# An antibody Fv against a colicin immunity protein

The target was a colicin immunity protein from Neisseriaceae, or possibly one domain of it.

Target sequence: MTRTELIRLGERILAAEDDEALLEDLMAQFDRHVPHPEGSSLFFYPAGWNARSGSLADYAPTAEEVVDACLAYRPVCL

Starting Fv, numbered sequentially along each chain: VH: EVQLVQSGAEVKKPGASVKVSCKASGYTFTLYAIYWVRQAPGQGLEWIGEILPHDGVTNFNEKFKSRATLTVDTSTSTAYLELSSLRSEDTAVYYCARRGRSSYWGQGTLVTVSS VL: DIQMTQSPSSLSASVGDRVTITCKASQNIYSKLAWFQQKPGKAPKGLIRSASTLLSGVPSRFSGSGSGTDFTLTISSLQPEDFATYYCQQRGSSTLTFGQGTKVEIK

In silico complex, binder last:
Amino acid sequence: MTRTELIRLGERILAAEDDEALLEDLMAQFDRHVPHPEGSSLFFYPAGWNARSGSLADYAPTAEEVVDACLAYRPVCL
Amino acid sequence: EVQLVQSGAEVKKPGASVKVSCKASGYTFTLYAIYWVRQAPGQGLEWIGEILPHDGVTNFNEKFKSRATLTVDTSTSTAYLELSSLRSEDTAVYYCARRGRSSYWGQGTLVTVSS
Amino acid sequence: DIQMTQSPSSLSASVGDRVTITCKASQNIYSKLAWFQQKPGKAPKGLIRSASTLLSGVPSRFSGSGSGTDFTLTISSLQPEDFATYYCQQRGSSTLTFGQGTKVEIK
Repeated sequence: MTRTELIRLGERILAAEDDEALLEDLMAQFDRHVPHPEGSSLFFYPAGWNARSGSLADYAPTAEEVVDACLAYRPVCL
Repeated sequence: EVQLVQSGAEVKKPGASVKVSCKASGYTFTLYAIYWVRQAPGQGLEWIGEILPHDGVTNFNEKFKSRATLTVDTSTSTAYLELSSLRSEDTAVYYCARRGRSSYWGQGTLVTVSS
Repeated sequence: DIQMTQSPSSLSASVGDRVTITCKASQNIYSKLAWFQQKPGKAPKGLIRSASTLLSGVPSRFSGSGSGTDFTLTISSLQPEDFATYYCQQRGSSTLTFGQGTKVEIK
């Protein structure tokens, strides 16, 4: 899946927030195509969140931000 | 439909503890933080703290940190607020709310602390 | 803690009026401000996050602006269902605080 396709999928995930069955399907699809172990959960909460990181109150990333974080997870072959 | 249903009103004496439940339904419970707000009669809103059900990690208003405990039970999709060492100024309606791009709140739980 | 001061404490307005409520933070919170509406006997309802982003299902007559320390909630044409108390909430630190509220009344 290309970066652009993942962003479109991420936008569908964000739009399906209150449709539990659709959301579950879209998140599973996203997770199959990214190396990040948190995967699609990053649409909802940041990796490794704790109280020193600040509140979750304003956590609302764009699809592009989540996709780029997921694709950047493995910079091993730099 | 997303719903947050809270436990019923409580009457407590000073020095006691209270535990308010908030049962969530209609969404994937572990994806969204739950936060707690209270409102004393005729007063404004006061934030108590938040919990992420995924791992149980919490963040508290410093005012409540020594007396408040936030927990979740993911098997029942229920969040809990426990407040200990109650005082008369803790008399308030206690609300749970779900974090997210849409606004969902419980109906509120009145806790009355009187001698 | 970051203190929030709302102005005015109350106001009277008619249906169709443009209503402006302000909120001032004691220090820079960037754009980390939310607005809430509360009717008597009801739970609060979130309206706006990140200073200007409407939550899902919120009518477009509500708008928010500002950054840094000075923030504004505007209702472009007040409707009968908009008579309520409005609160800002700062999210610029790990401890969140509300303003004291602004009551919007019919007159």

Binding was never measured, and every structure and effect described here is a computed prediction.

## The heavy-chain loops and CDR-L3

The first candidate, heavy-chain T28I + light-chain L96P, was predicted to boost binding over the starting design. Heavy-chain Thr28 in CDR-H1 had only grazed the target's Glu20, whereas the larger, nonpolar Ile28 lay against Glu20, Leu23 and Glu24 on a target helix. In CDR-L3, Pro96 kept the contact that Leu96 had made with target Ser55, while elsewhere heavy-chain Arg101 left target Ala60. Added packing or a stiffer light-chain loop might have helped, but the two swaps could not be separated. This candidate became the template, the design on which further swaps were made.

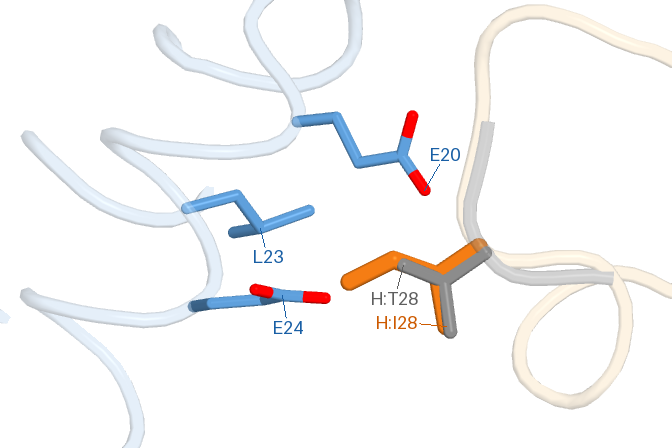
Heavy-chain T28I beside target Glu20, Leu23 and Glu24, with the old side chain in gray, the new one in orange and target residues in blue. Throughout, dashed lines are the polar contacts of just the one model drawn; the discussion ignores those that don't recur across predictions.

Heavy-chain G100N, in CDR-H3, was predicted to be tolerated, with no clear gain. Gly100 had brushed target Glu17, and Asn100 brushed Ala57 instead. Glu17 also lost its packing with heavy-chain Tyr32 and its hydrogen bond to the backbone of heavy-chain Arg101, apparently at little cost. The template kept glycine.

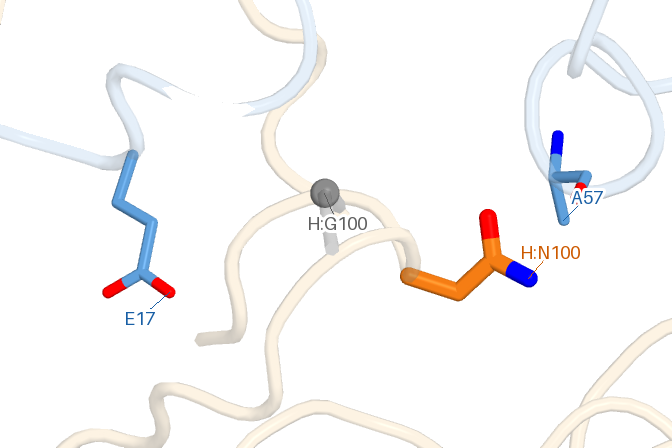
Heavy-chain G100N with target Glu17 and Ala57.

Heavy-chain L52I was far inferior by the score and was dropped. Both side chains at this CDR-H2 position touched the target's Tyr45, Trp49 and Leu56, but with isoleucine, heavy-chain Glu50 no longer rested on Trp49, nor heavy-chain Val57 on Asn50. Isoleucine branches closer to the backbone than leucine, which may have disturbed the fit of its neighbours. Equal size and similar hydrophobicity did not make the two interchangeable.

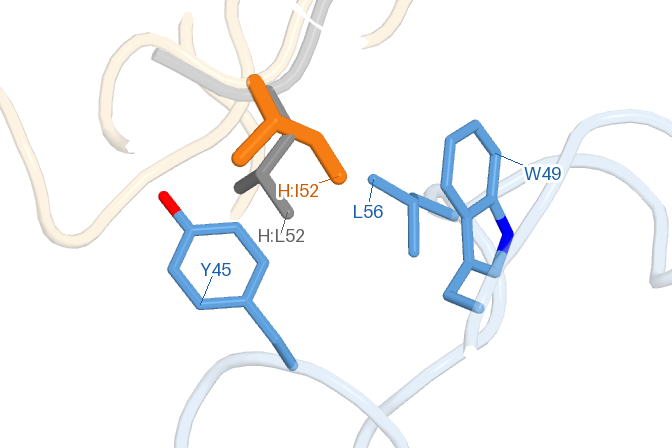
Heavy-chain L52I among target Tyr45, Trp49 and Leu56.

## CDR-H1, CDR-L1 and CDR-H3

Removing a hydroxyl with heavy-chain Y32F was expected to enhance affinity. Tyr32 in CDR-H1 had hydrogen-bonded to the backbone of target Glu17 while lying against Glu17 and Phe44. Phenylalanine gave up the bond but kept both packing partners, and heavy-chain Val2 regained contact with target Asp18. The ring therefore seemed to matter more than the hydroxyl, whose bond may not have repaid the cost of shedding water. Phe32 joined the template.

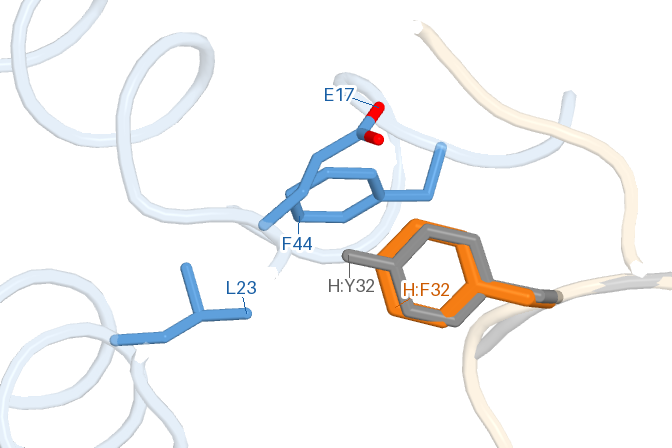
Heavy-chain Y32F with target Glu17, Leu23 and Phe44.

Light-chain Y30G came out level with the template by the score. Neither tyrosine nor glycine at this CDR-L1 position made lasting contact with the target, which probably explains why a whole ring could go unmissed. The swap was not kept.

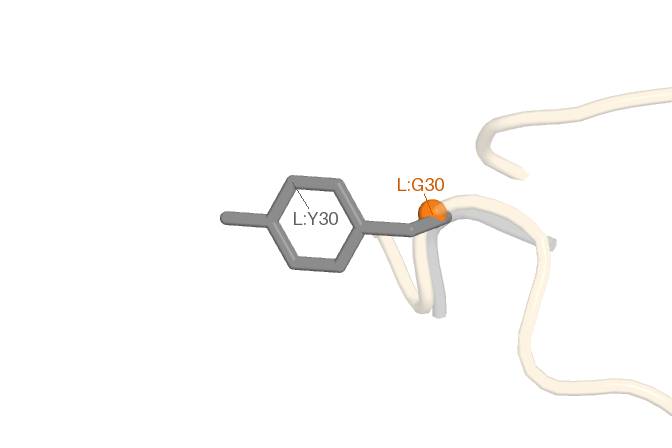
Light-chain Y30G, with no target residue near enough to be drawn.

Heavy-chain R99L was predicted to be advantageous. In the template, Arg99 of CDR-H3 had hydrogen-bonded to the backbones of target Phe44 and Tyr59 and pressed against Leu56 and Ala57. Leu99 merely skimmed Ala57, so its own contacts did not explain the gain.

The surroundings changed, however. Heavy-chain Tyr35 now lay against Ala57 and hydrogen-bonded to its backbone. Heavy-chain Arg101 left Glu17 and bonded to the backbone of target Phe43, while heavy-chain Ser102 lost a bond to Asp18. Removing a long, charged side chain may have let these neighbours settle more favorably. Leu99 was carried forward.

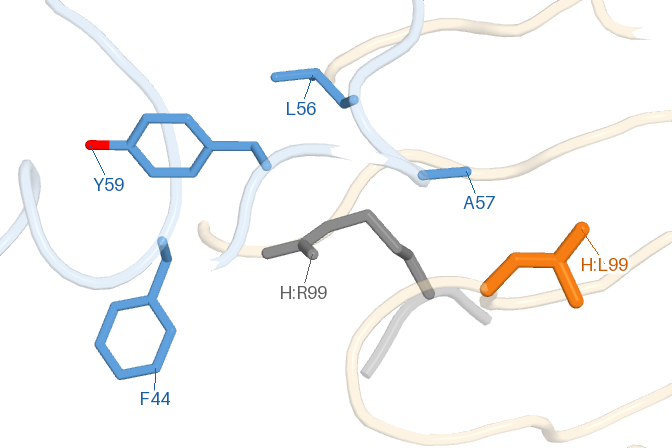
Heavy-chain R99L with target Phe44, Leu56, Ala57 and Tyr59.

## CDR-H1 opposite the target's Phe44 and Leu56

Heavy-chain A33W was predicted to diminish binding sharply. Ala33 had set its methyl group against target Leu56, and with tryptophan no reliable arrangement of the complex emerged. There were thus no new contacts to interpret, though a plausible reading is that the bulky ring had no room. Alanine stayed.

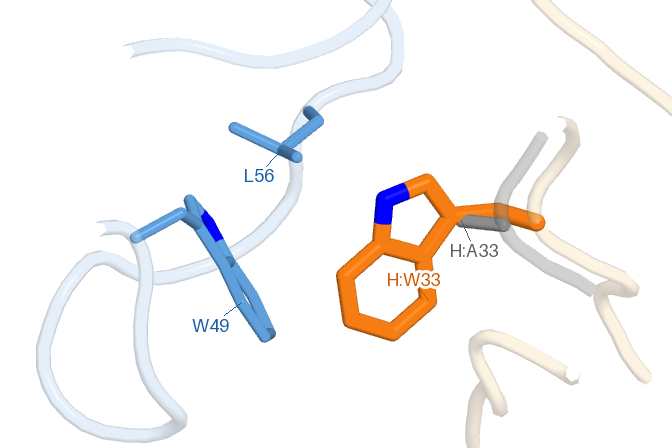
Heavy-chain A33W near target Trp49 and Leu56.

The next candidate, heavy-chain F32D, was expected to reduce affinity greatly. Where Phe32 had covered target Glu17 and Phe44, the short aspartate scarcely reached Phe44. Target Asp18 also lost its salt bridge with heavy-chain Arg98 and its packing with heavy-chain Val2 and Tyr104. The swap removed an aromatic surface and put a negative charge near two acidic target residues, and both effects probably hurt. The template retained Phe32.

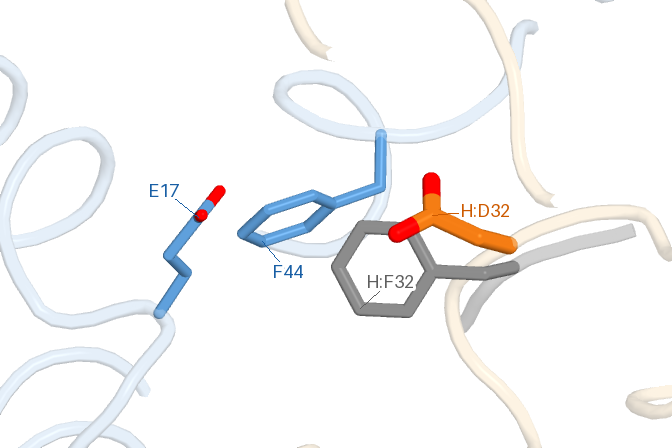
Heavy-chain F32D with target Glu17 and Phe44.

Heavy-chain A33D + light-chain P96T was predicted to be severely damaging and was discarded. Asp33 still touched target Leu56, but now offered a charge to a hydrophobic side chain. Thr96 lost proline's contact with target Ser55. Heavy-chain Glu50 also came away from Trp49 and Ser55, losing its hydrogen bond to the serine. Either swap, or both, could have unsettled this region.

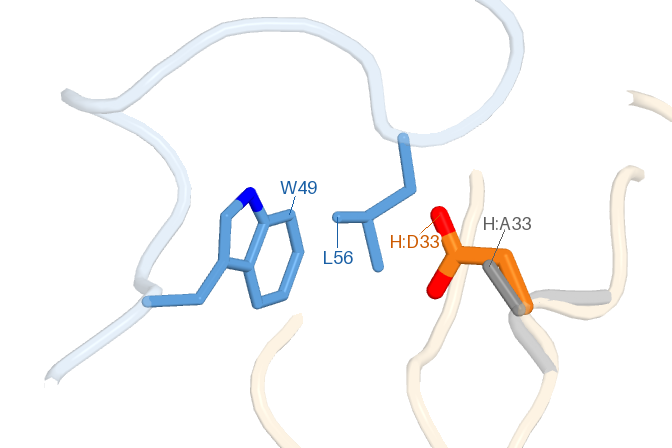
Heavy-chain A33D near target Trp49 and Leu56.

## The rim from target Trp49 to Ser55

Light-chain S94T was predicted to leave binding about the same. Ser94 in CDR-L3 had made glancing contact with target Ala51, Gly54 and Ser55, whereas threonine leaned on Arg52. The new contact brought no evident benefit, and the template kept serine.

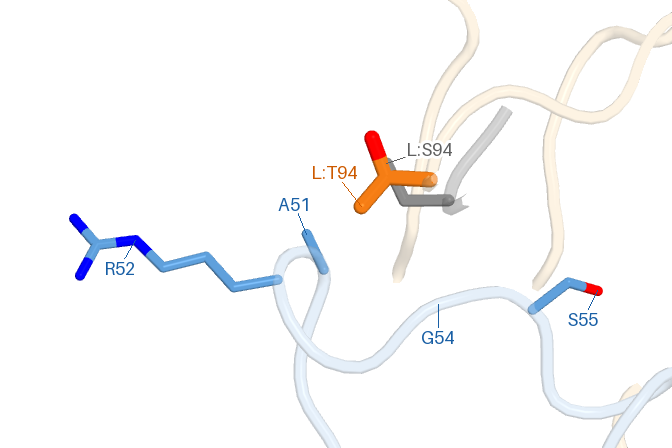
Light-chain S94T with target Ala51, Arg52, Gly54 and Ser55.

Heavy-chain V57M was predicted to be tolerated but was not adopted. Methionine met the same target residues as valine, Trp49 and Asn50. This CDR-H2 position seemed to accept either length of nonpolar side chain, in contrast to the sensitivity of nearby heavy-chain Leu52.

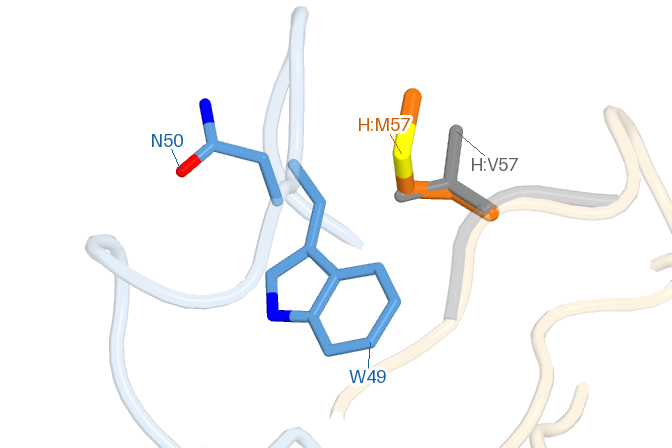
Heavy-chain V57M against target Trp49 and Asn50.

## CDR-H3 and its heavy-chain partners

Heavy-chain F32Y + R101L was inferior to the template by the score. Tyr32 retained the contact with target Phe44 but not that with Glu17. Arg101 had hydrogen-bonded to the backbones of target Phe43 and Pro61, and leucine kept only its packing on Ala60. Heavy-chain Tyr104 also stopped resting on Asp18. Since one swap undid an earlier gain and the other removed hydrogen bonds, both were plausible causes, and neither was kept.

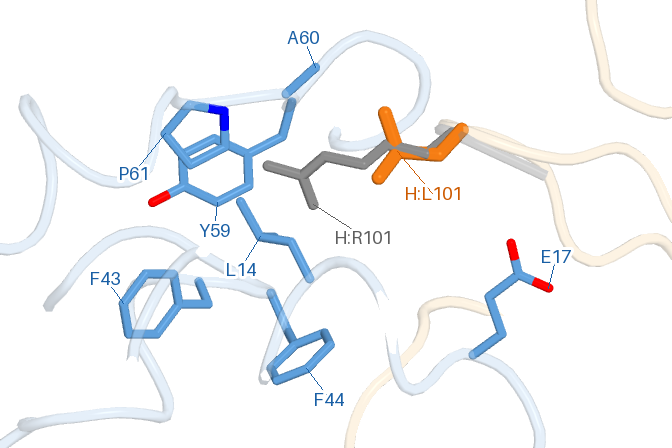
Heavy-chain R101L with target residues including Phe43, Ala60 and Pro61.

For heavy-chain E50M + R101S, binding was predicted to diminish steeply. Glu50 had packed against target Trp49 and Ser55, hydrogen-bonding to Ser55 and to the backbone of Leu56. Methionine lacks the carboxylate for such bonds, and serine is probably too short to bridge Phe43 and Pro61 as Arg101 had. No dependable complex was obtained, and the loss could not be divided between the swaps. The template was unchanged.

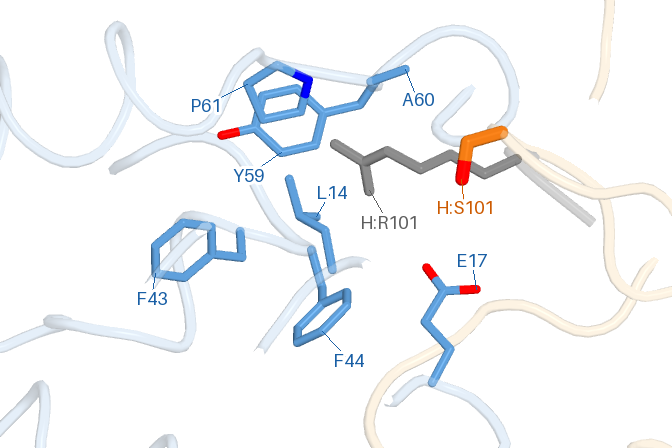
Heavy-chain R101S with target residues including Phe43, Ala60 and Pro61.

Heavy-chain L99R + G100F was expected to reduce affinity. Arg99, like leucine, only skimmed target Ala57. Phe100 reached Leu14, Glu17 and Phe44, well beyond glycine's light touch on Ala57, and the backbones of heavy-chain Arg101 and Ser102 gained bonds to Glu17. However, heavy-chain Tyr35 lost its hold on Ala57, and Arg101 its bond to Phe43. These were the contacts that had arrived with Leu99, suggesting that they outweighed the new ones, although the effect of Phe100 alone remained unknown. The pair was set aside.

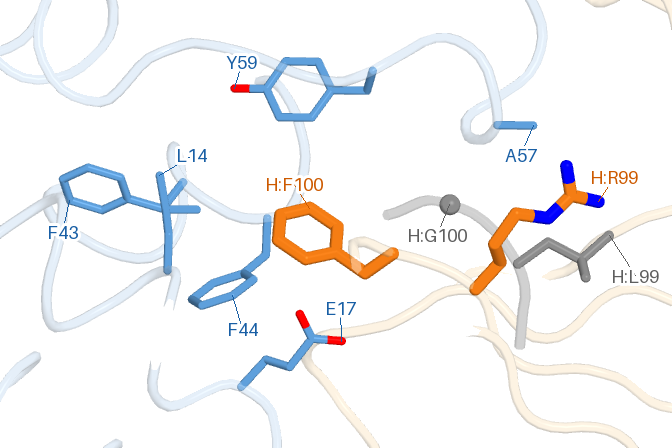
Heavy-chain L99R + G100F with target Leu14, Glu17, Phe43, Phe44, Ala57 and Tyr59.

## Around target Asp58, Pro61 and the Glu20 helix

Light-chain R91V was expected to leave affinity essentially unchanged. Arg91 in CDR-L3 had formed a salt bridge with target Asp58 in the starting design, but in the template it simply lay against Ala57 and Asp58. Valine did the same, so the charge seemed dispensable. Arginine remained in the template.

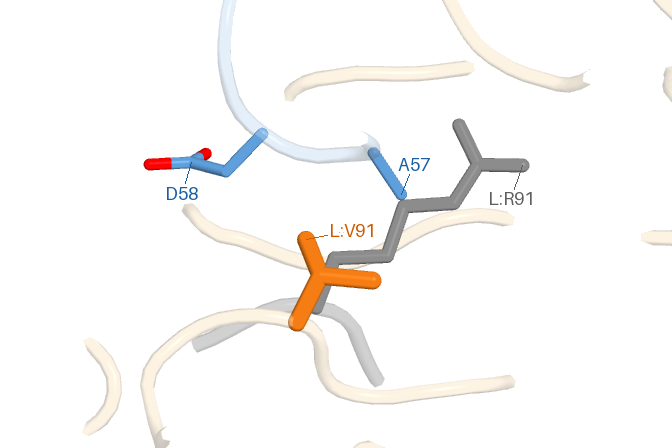
Light-chain R91V beside target Ala57 and Asp58.

On its own, heavy-chain R101L was predicted to be damaging. Leucine rested on target Glu17, giving up arginine's contact with Ala60 and its hydrogen bonds to the backbones of Phe43 and Pro61. A guanidinium group can donate to several backbone carbonyls at once, which a hydrocarbon side chain cannot do. This supported a real role for Arg101, which was retained, and showed that R101L could account for the loss with F32Y + R101L.

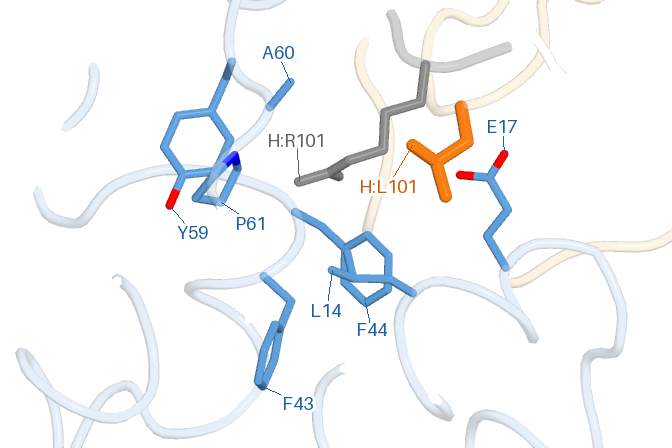
Heavy-chain R101L with target residues including Glu17, Phe43, Ala60 and Pro61.

Heavy-chain I28R was neither superior nor inferior by the score, and the template kept isoleucine. Arginine only loosely touched target Glu20, Leu23, Glu24 and Met27, and formed no salt bridge with either glutamate. Giving up the closer packing of Ile28 cost little, a further reason not to credit T28I alone for the first candidate's gain.

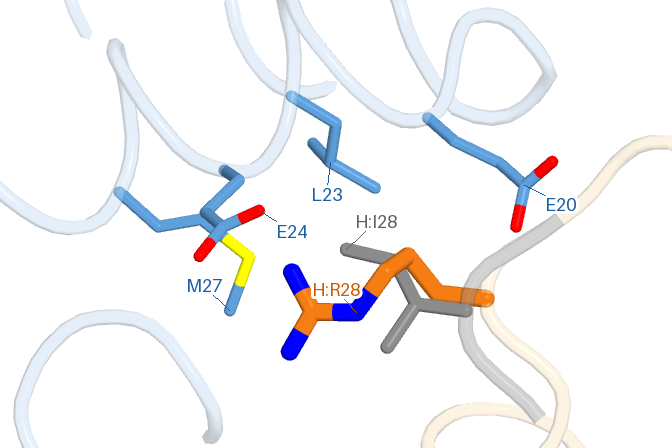
Heavy-chain I28R along target Glu20, Leu23, Glu24 and Met27.

## The whole interface

The best design overall carried heavy-chain T28I + Y32F + R99L and light-chain L96P. It was far superior to the starting design by the score, and its interface was modelled with confidence.

Its sequence: VH: EVQLVQSGAEVKKPGASVKVSCKASGYIFTLFAIYWVRQAPGQGLEWIGEILPHDGVTNFNEKFKSRATLTVDTSTSTAYLELSSLRSEDTAVYYCARLGRSSYWGQGTLVTVSS VL: DIQMTQSPSSLSASVGDRVTITCKASQNIYSKLAWFQQKPGKAPKGLIRSASTLLSGVPSRFSGSGSGTDFTLTISSLQPEDFATYYCQQRGSSTPTFGQGTKVEIK

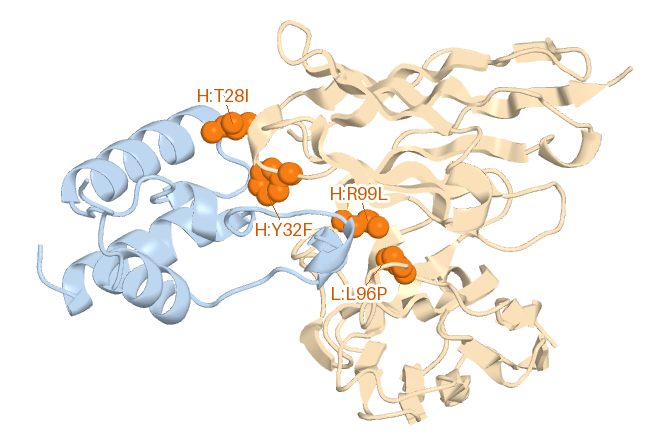
The whole final complex, with the target in pale blue, the binder in pale orange and side chains that differ from the start as orange spheres.

The predictions favored a closely fitted heavy-chain core: small Ala33 against target Leu56, leucine at position 52 among Tyr45, Trp49 and Leu56, and an aromatic ring at position 32, preferably phenylalanine, over Glu17 and Phe44. Leucine was preferred to arginine at heavy-chain position 99, apparently because of the contacts its neighbours could then make.

Around that core, the favored design had heavy-chain Arg101 bonding to the backbones of target Phe43 and Pro61, Tyr35 to that of Ala57, and Glu50 to Ser55 and the Leu56 backbone, although Glu50 was never changed alone. The target's acidic residues were met by heavy-chain Arg98 at Glu17 and Asp18 and by light-chain Lys32 at Asp58, pairings that no swap tested directly. Heavy-chain positions 28 and 57 and light-chain positions 30, 91 and 94 had some latitude, as did heavy-chain position 100 for asparagine.

Within the heavy chain, the predictions argued against bulk at position 33 and probably negative charge there too, and against aspartate at 32, isoleucine at 52 and a nonpolar replacement for Arg101.